# A helical minibinder against a tRNA-binding domain-containing protein

The starting design is a 65-residue minibinder that rests three helices against a tRNA-binding domain-containing protein.

Target sequence: MNRLKERTDYETFQKLDIRIGRIISVDSFPEARKPAYKLKIYFGDDIGILNSSAQITNYKPEDLLGRLVVAVVNFPPKRVANFISQVLVLGSITKDGVKLLSVDEGAVPGDYVA

Starting binder: SEQAESELKAFLEPEFIKSLSRLALEAKKEGRFEELVKLKRRRGVPVALVYKALKLGEEADAAAQ

A model of the two together, with the target as the first chain:
């Protein structure tokens, strides 16, 4: 059952730094326990390029390269096997895998998401 | 504009060009290059860059032969 989580507040939500980024590199990640890619994502000049381990092998790399994504950028870095993952790419959790969030034309790397 | 400049910076990253070159060469060999061009154009990638990436990929492949 996907019941409603406990209520929370705007202060808690506002602690997340959520940004638009653009995927600039997609590499295989055979060392990962579950199928995943290693991504480099550009978030504009102020943030720069950050790394992510993402379980989105349901996508072909050609469908990912250059794609805009929605990501949380301010979690502590996490070690995944031999890789340091810095951001969490957001998507819909489905029975067929993660389906990435998309943004309309006009959004650019570094934009805040609220 | 700053928005256009920011988007171009992402596409000029060496890692992006390297990845695009590999994908472009693969698509060309599989007869899908025009589909790749359309996809990358929709993502805002300059079409000239996609063709340059293909040429870079072909040159690298020839050098490896």

Helix 1 lies along target Arg22, Tyr42, Asp45 and Val108. Helix 2 crosses target Ile24 and Leu65, and helix 3 meets the acidic target pair Glu62 and Asp63. All structures and effects on binding are computed, with none measured experimentally.

Each variant derives from and is compared with the reference, the best design so far. Changes carry forward only when a variant becomes the reference. Residues belong to the binder unless labelled as target.

## Helices 1 and 3 and their neighbours

Variant 1 combines Q3R and A10L, where Gln3 contacts target Val108 and Ala10 contacts target Tyr42. It severely underperforms in silico. No reliable binding mode emerges, so the contacts cannot identify a cause.

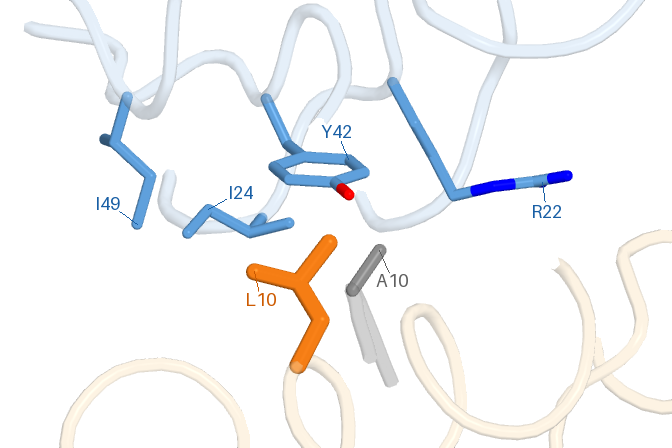
A10L near target Arg22, Ile24 and Tyr42, with the old side chain gray, the new one orange and target residues blue. Only one of the repeated predictions is pictured each time, with dashes for its possible hydrogen bonds; the discussion ignores those that don't recur across predictions.

In variant 2, L36G and L39F replace two leucines that graze target Glu62, with Leu39 also brushing target Asp63. The pair is expected to reduce affinity. Gly36 makes no stable contact and Phe39 gains none; glycine may also destabilize helix 3.

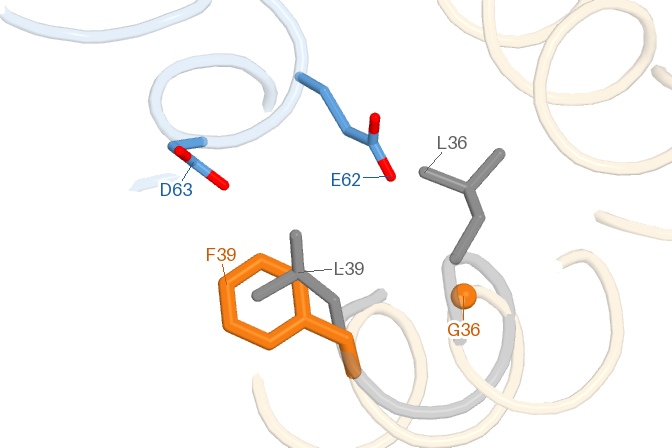
L36G and L39F beside target Glu62 and Asp63.

Variant 3 introduces S6R and K40F. Ser6 skims target Tyr42 and Pro109, while Lys40 hydrogen-bonds to the backbone of target Glu62 and Leu65. It outperforms in silico and becomes the reference. Arg6 bonds to the target Pro109 backbone, Phe40 rests against target Leu65, and Arg43 takes over the former lysine's backbone partners. Added nonpolar contact with those partners still satisfied may explain the gain.

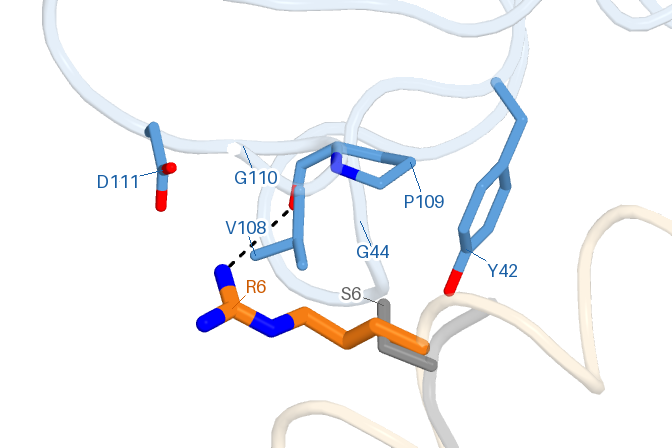
S6R near target Tyr42, Val108 and Pro109.

Variant 4 carries R6I, E15Q and R22K. Arg6 bonds to the target Pro109 backbone, Glu15 touches target Lys40 near target Asp27, and binder Arg22 forms a salt bridge with that aspartate. The set is expected to enhance affinity and becomes the reference. Ile6 packs against the proline, Lys22 scarcely reaches the aspartate, and Ser19 bonds to target Ser25. Neutral Gln15 keeps its contact and plausibly relieves charge repulsion, although no change is isolated.

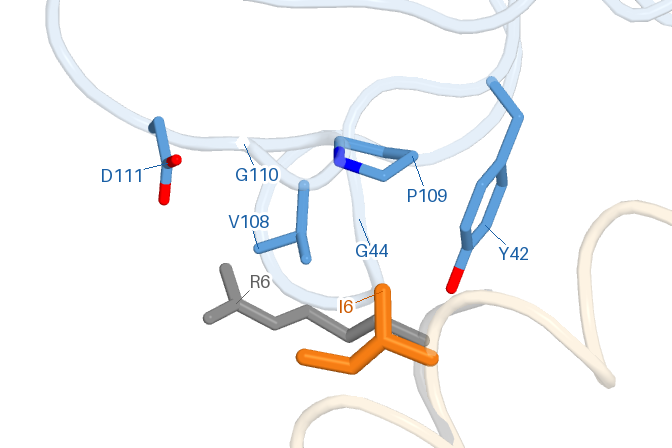
R6I beside target Val108 and Pro109.

Variant 5 applies Q15Y and F40I to residues touching target Lys40 and Leu65, respectively. It underperforms in silico. Tyr15 adds target Ile24 and Ile49, but Ile40 hardly reaches the leucine, and helix 1 loses contacts including its salt bridge to target Arg22. These losses probably outweigh the added packing.

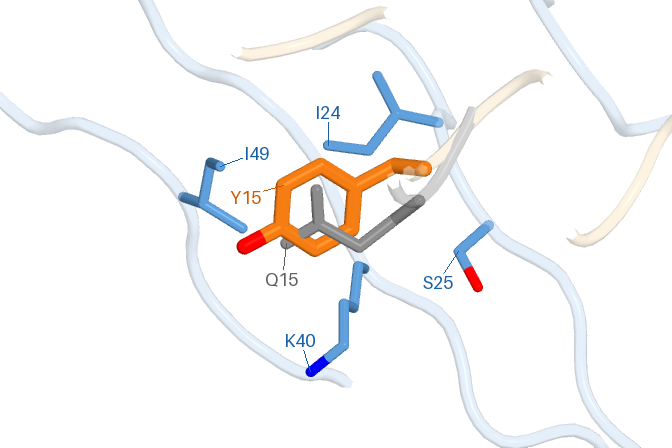
Q15Y among target Ile24, Lys40 and Ile49.

In variant 6, Q3N and F11D alter Gln3, which contacts target Gly106 and Val108, and Phe11, which leans on target Arg22. Affinity is expected to fall sharply. These contacts vanish and helix 1 shifts, breaking the Glu7 salt bridge. The shorter polar side chains seem unable to hold it in place.

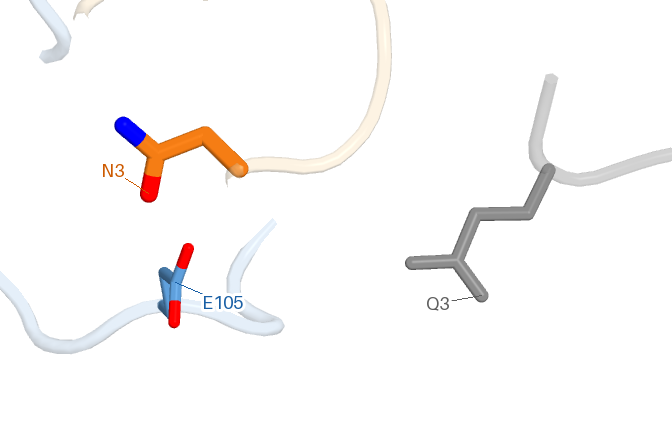
Q3N near target Glu105, with the old binder superposed on the new pose.

Variant 7 makes E7D and R32K, at salt bridges to target Arg22 and Glu62, respectively. It underperforms in silico. Asp7 keeps its bridge but leaves target Val108, and Lys32 finds no lasting partner, suggesting that reach matters alongside charge.

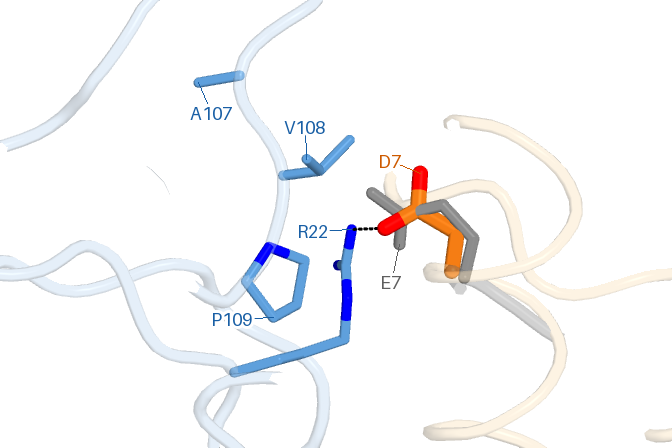
E7D beside target Arg22 and Val108.

## The central patch and its borders

Variant 8 pairs E13S with L23V. Glu13 lies against target Ile24 and Ile49, and Leu23 against target Pro61, Glu62 and Leu65. A large reduction in affinity is expected. Ser13 only grazes target Ile24 and Val23 loses target Leu65, so both are probably too short to cover this nonpolar surface.

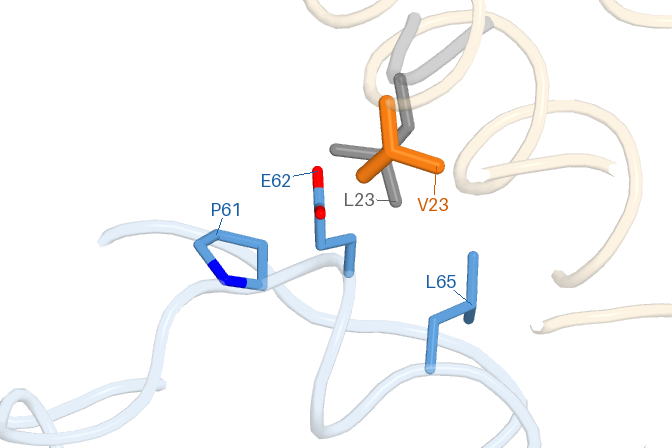
L23V facing target Pro61, Glu62 and Leu65.

Q15E and L39K, in variant 9, replace residues touching target Lys40 and Glu62, respectively. Predicted affinity is essentially unchanged, and the reference stays. Lys39 forms salt bridges with target Glu62 and Asp63, a gain perhaps offset by restoring negative charge at position 15 and losing the Ser19 bond to target Ser25.

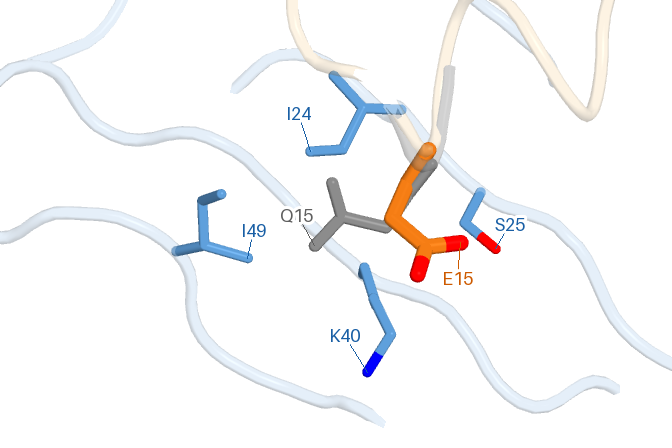
Q15E near target Ser25 and Lys40.

Variant 10 combines I6W, F16A and R43E. Ile6 touches target Pro109; Phe16 covers target Ile24, Leu65 and Gly66; and Arg43 bonds to the backbone of target Glu62, Asp63 and Leu65. It greatly underperforms in silico, with no dependable placement on the target. Removing the central ring and facing acids with an acid are both plausible causes.

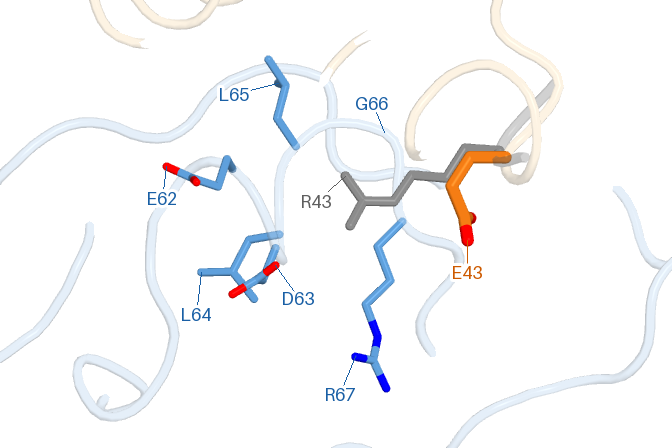
R43E near target Glu62, Asp63 and Leu65, with the variant superposed on the earlier pose.

In variant 11, A10L and R32T replace the alanine against target Tyr42 and the arginine paired with target Glu62. Together they are expected to reduce affinity. Leu10 adds target Arg22 and Ile24, but Thr32 disengages and Ile6, Glu7 and Lys9 lose contacts. Bulk at position 10 may displace helix 1.

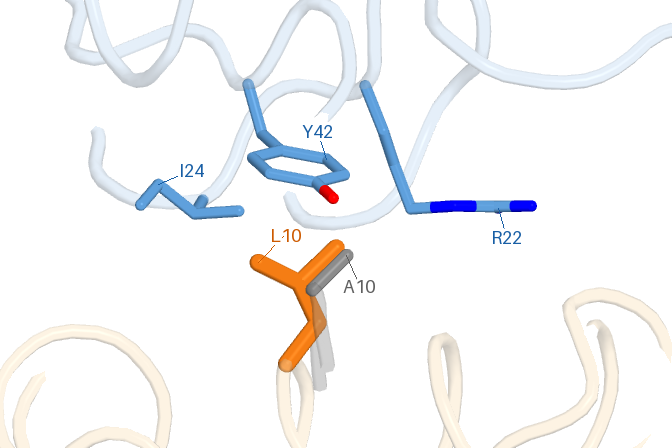
A10L against target Arg22, Ile24 and Tyr42.

Variant 12 introduces E13F and F16L at two residues that both contact target Ile24. It underperforms by a wide margin in silico. The binder cannot be placed with confidence, possibly because reshaping both side chains spoils the fit around that isoleucine.

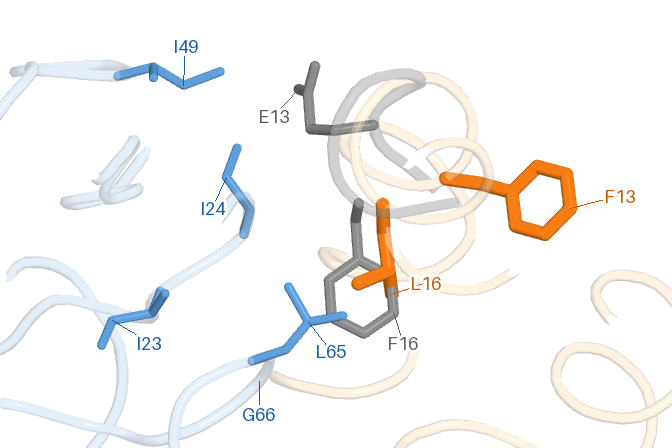
E13F and F16L near target Ile24, Ile49 and Leu65.

Variant 13 carries Q3Y and F40R. Gln3 bonds to the target Gly106 backbone, and Phe40 covers target Leu65. The changes are expected to reduce affinity substantially. Tyr3 keeps target Val108 but lacks the hydrogen bond. Arg40 bonds to the backbone of target Glu62 and Leu65, while Arg43 loses the former and approaches target Arg67, suggesting competition and charge repulsion.

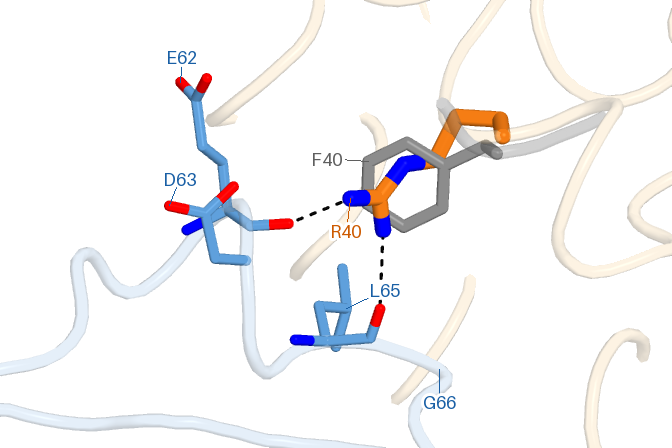
F40R beside target Glu62 and Leu65.

Variant 14 applies E7D, A10V and F16M to residues contacting target Arg22, Tyr42 and Ile24, respectively. It strongly underperforms in silico. Those contacts survive, but Asp7 loses target Val108, Met16 loses target Gly66, and Glu13 leaves target Ile24 and Ile49. Cumulative loss of packing is a likely explanation.

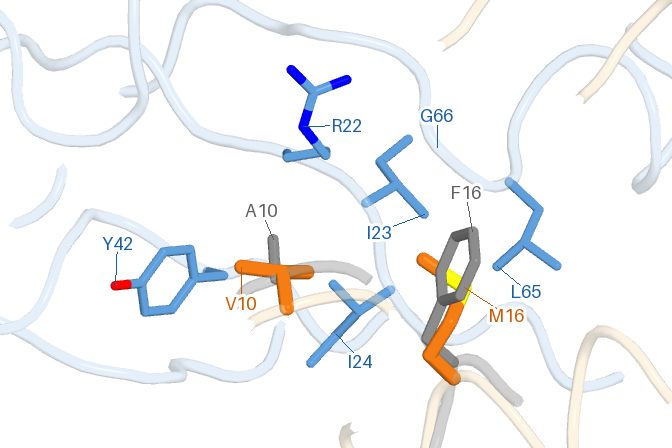
A10V and F16M near target Ile24, Tyr42 and Leu65.

## Around target Arg22, Ile24 and the acidic pair

Variant 15 combines E7N and L39K. Glu7 forms a salt bridge with target Arg22, and Leu39 touches target Glu62. It is expected to enhance affinity and becomes the reference. Asn7 hydrogen-bonds to the arginine, Lys39 bridges target Glu62 and Asp63, and Arg43 also pairs with that aspartate. Charge complementarity probably helps, although L39K brings no net gain alongside Q15E.

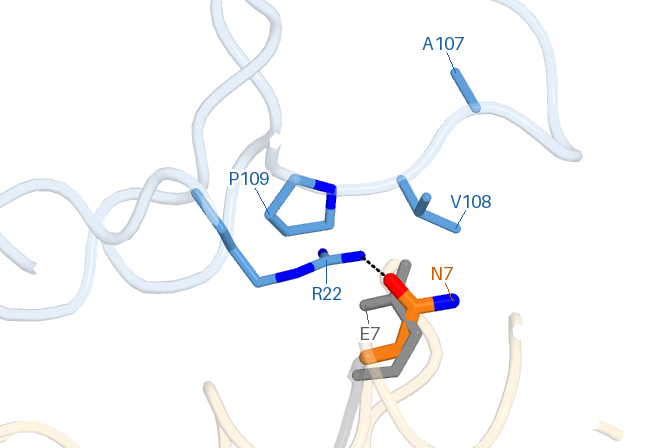
E7N beside target Arg22 and Val108.

In variant 16, L23F and R43K alter residues contacting target Glu62 and Leu65, through packing and backbone hydrogen bonds, respectively. It performs comparably in silico and is not retained. Phe23 keeps the leucine's partners, and Lys43 trades the target Asp63 salt bridge for a backbone bond, so both apparently fill similar roles.

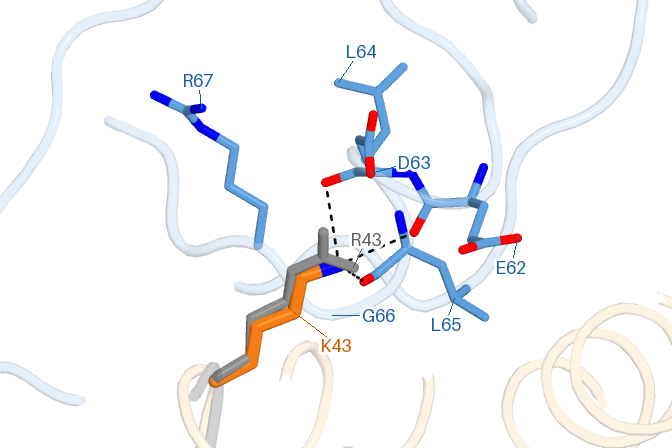
R43K near target Glu62, Asp63 and Leu65.

Variant 17 makes F16K and S19T, where both original residues touch target Leu65 and Phe16 also covers target Ile24. Expected affinity is greatly reduced. No credible complex forms in the prediction, perhaps because burying a charge on this nonpolar patch is costly.

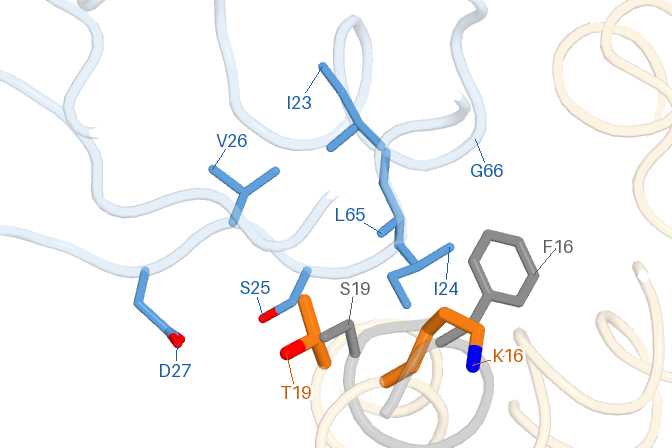
F16K and S19T near target Ile24, Ser25 and Leu65.

Variant 18 introduces A10S and E13Q. Ala10 touches target Arg22 and Tyr42, and Glu13 touches target Ile24 and Ile49. It outperforms in silico and becomes the reference. Ser10 adds a hydrogen bond to target Arg22, though Arg43 loses one, and Gln13 lies against target Ile24 and Tyr42. Neutral polar groups may suit this border because they add little bulk.

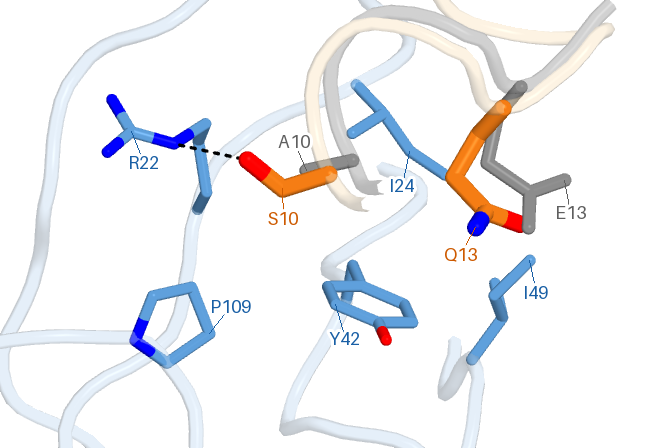
A10S and E13Q among target Arg22, Ile24 and Tyr42.

Variant 19 pairs Q15V with F16L, both at contacts with target Ile24. It underperforms in silico. Both residues retain that partner, but Leu16 loses target Leu65 and Gly66, suggesting that leucine cannot span the patch as the ring does.

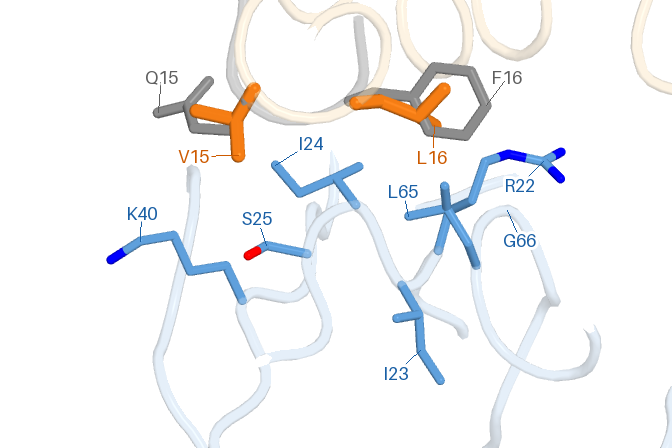
Q15V and F16L near target Ile24, Leu65 and Gly66.

## The whole interface

Variant 18 is the best design and far outperforms the start in silico. Its net changes are S6I, E7N, A10S, E13Q, E15Q, R22K, L39K and K40F.

Final binder: SEQAEINLKSFLQPQFIKSLSKLALEAKKEGRFEELVKKFRRRGVPVALVYKALKLGEEADAAAQ

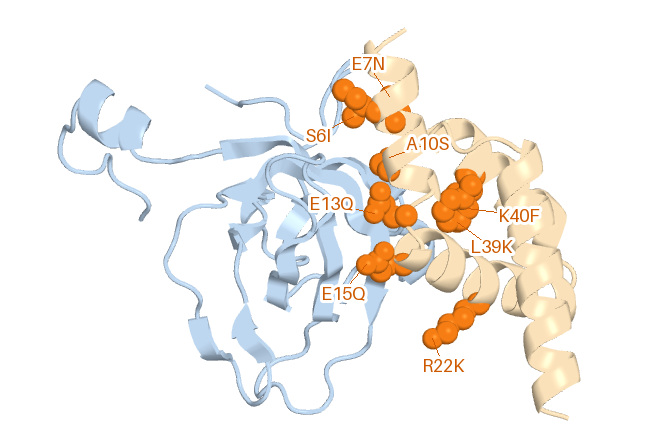
The final complex, with the target pale blue, the binder pale orange and side chains differing from the start as orange spheres.

The predictions favor a nonpolar centre over target Ile24 and Leu65, built from Phe16, Phe40 and leucine or phenylalanine at position 23. Phe16 also makes a backbone-to-backbone hydrogen bond with target Ile24, and every variant replacing it underperforms in silico. Facing target Glu62 and Asp63, the predictions favor long cationic side chains: Arg32, Lys39, and arginine or lysine at position 43.

Around target Arg22, Ile24 and Tyr42, the preferred combination is neutral polar Asn7, Ser10, Gln13 and Gln15 beside aromatic Phe11, while Gln3 and Ile6 hold the target Val108 loop. The predictions disfavor bulk at position 10, shortened side chains at positions 13, 23 and 32, charge at positions 16 and 40, and acids at positions 11 and 43. Because changes always occur in groups, these single-position preferences remain inferences.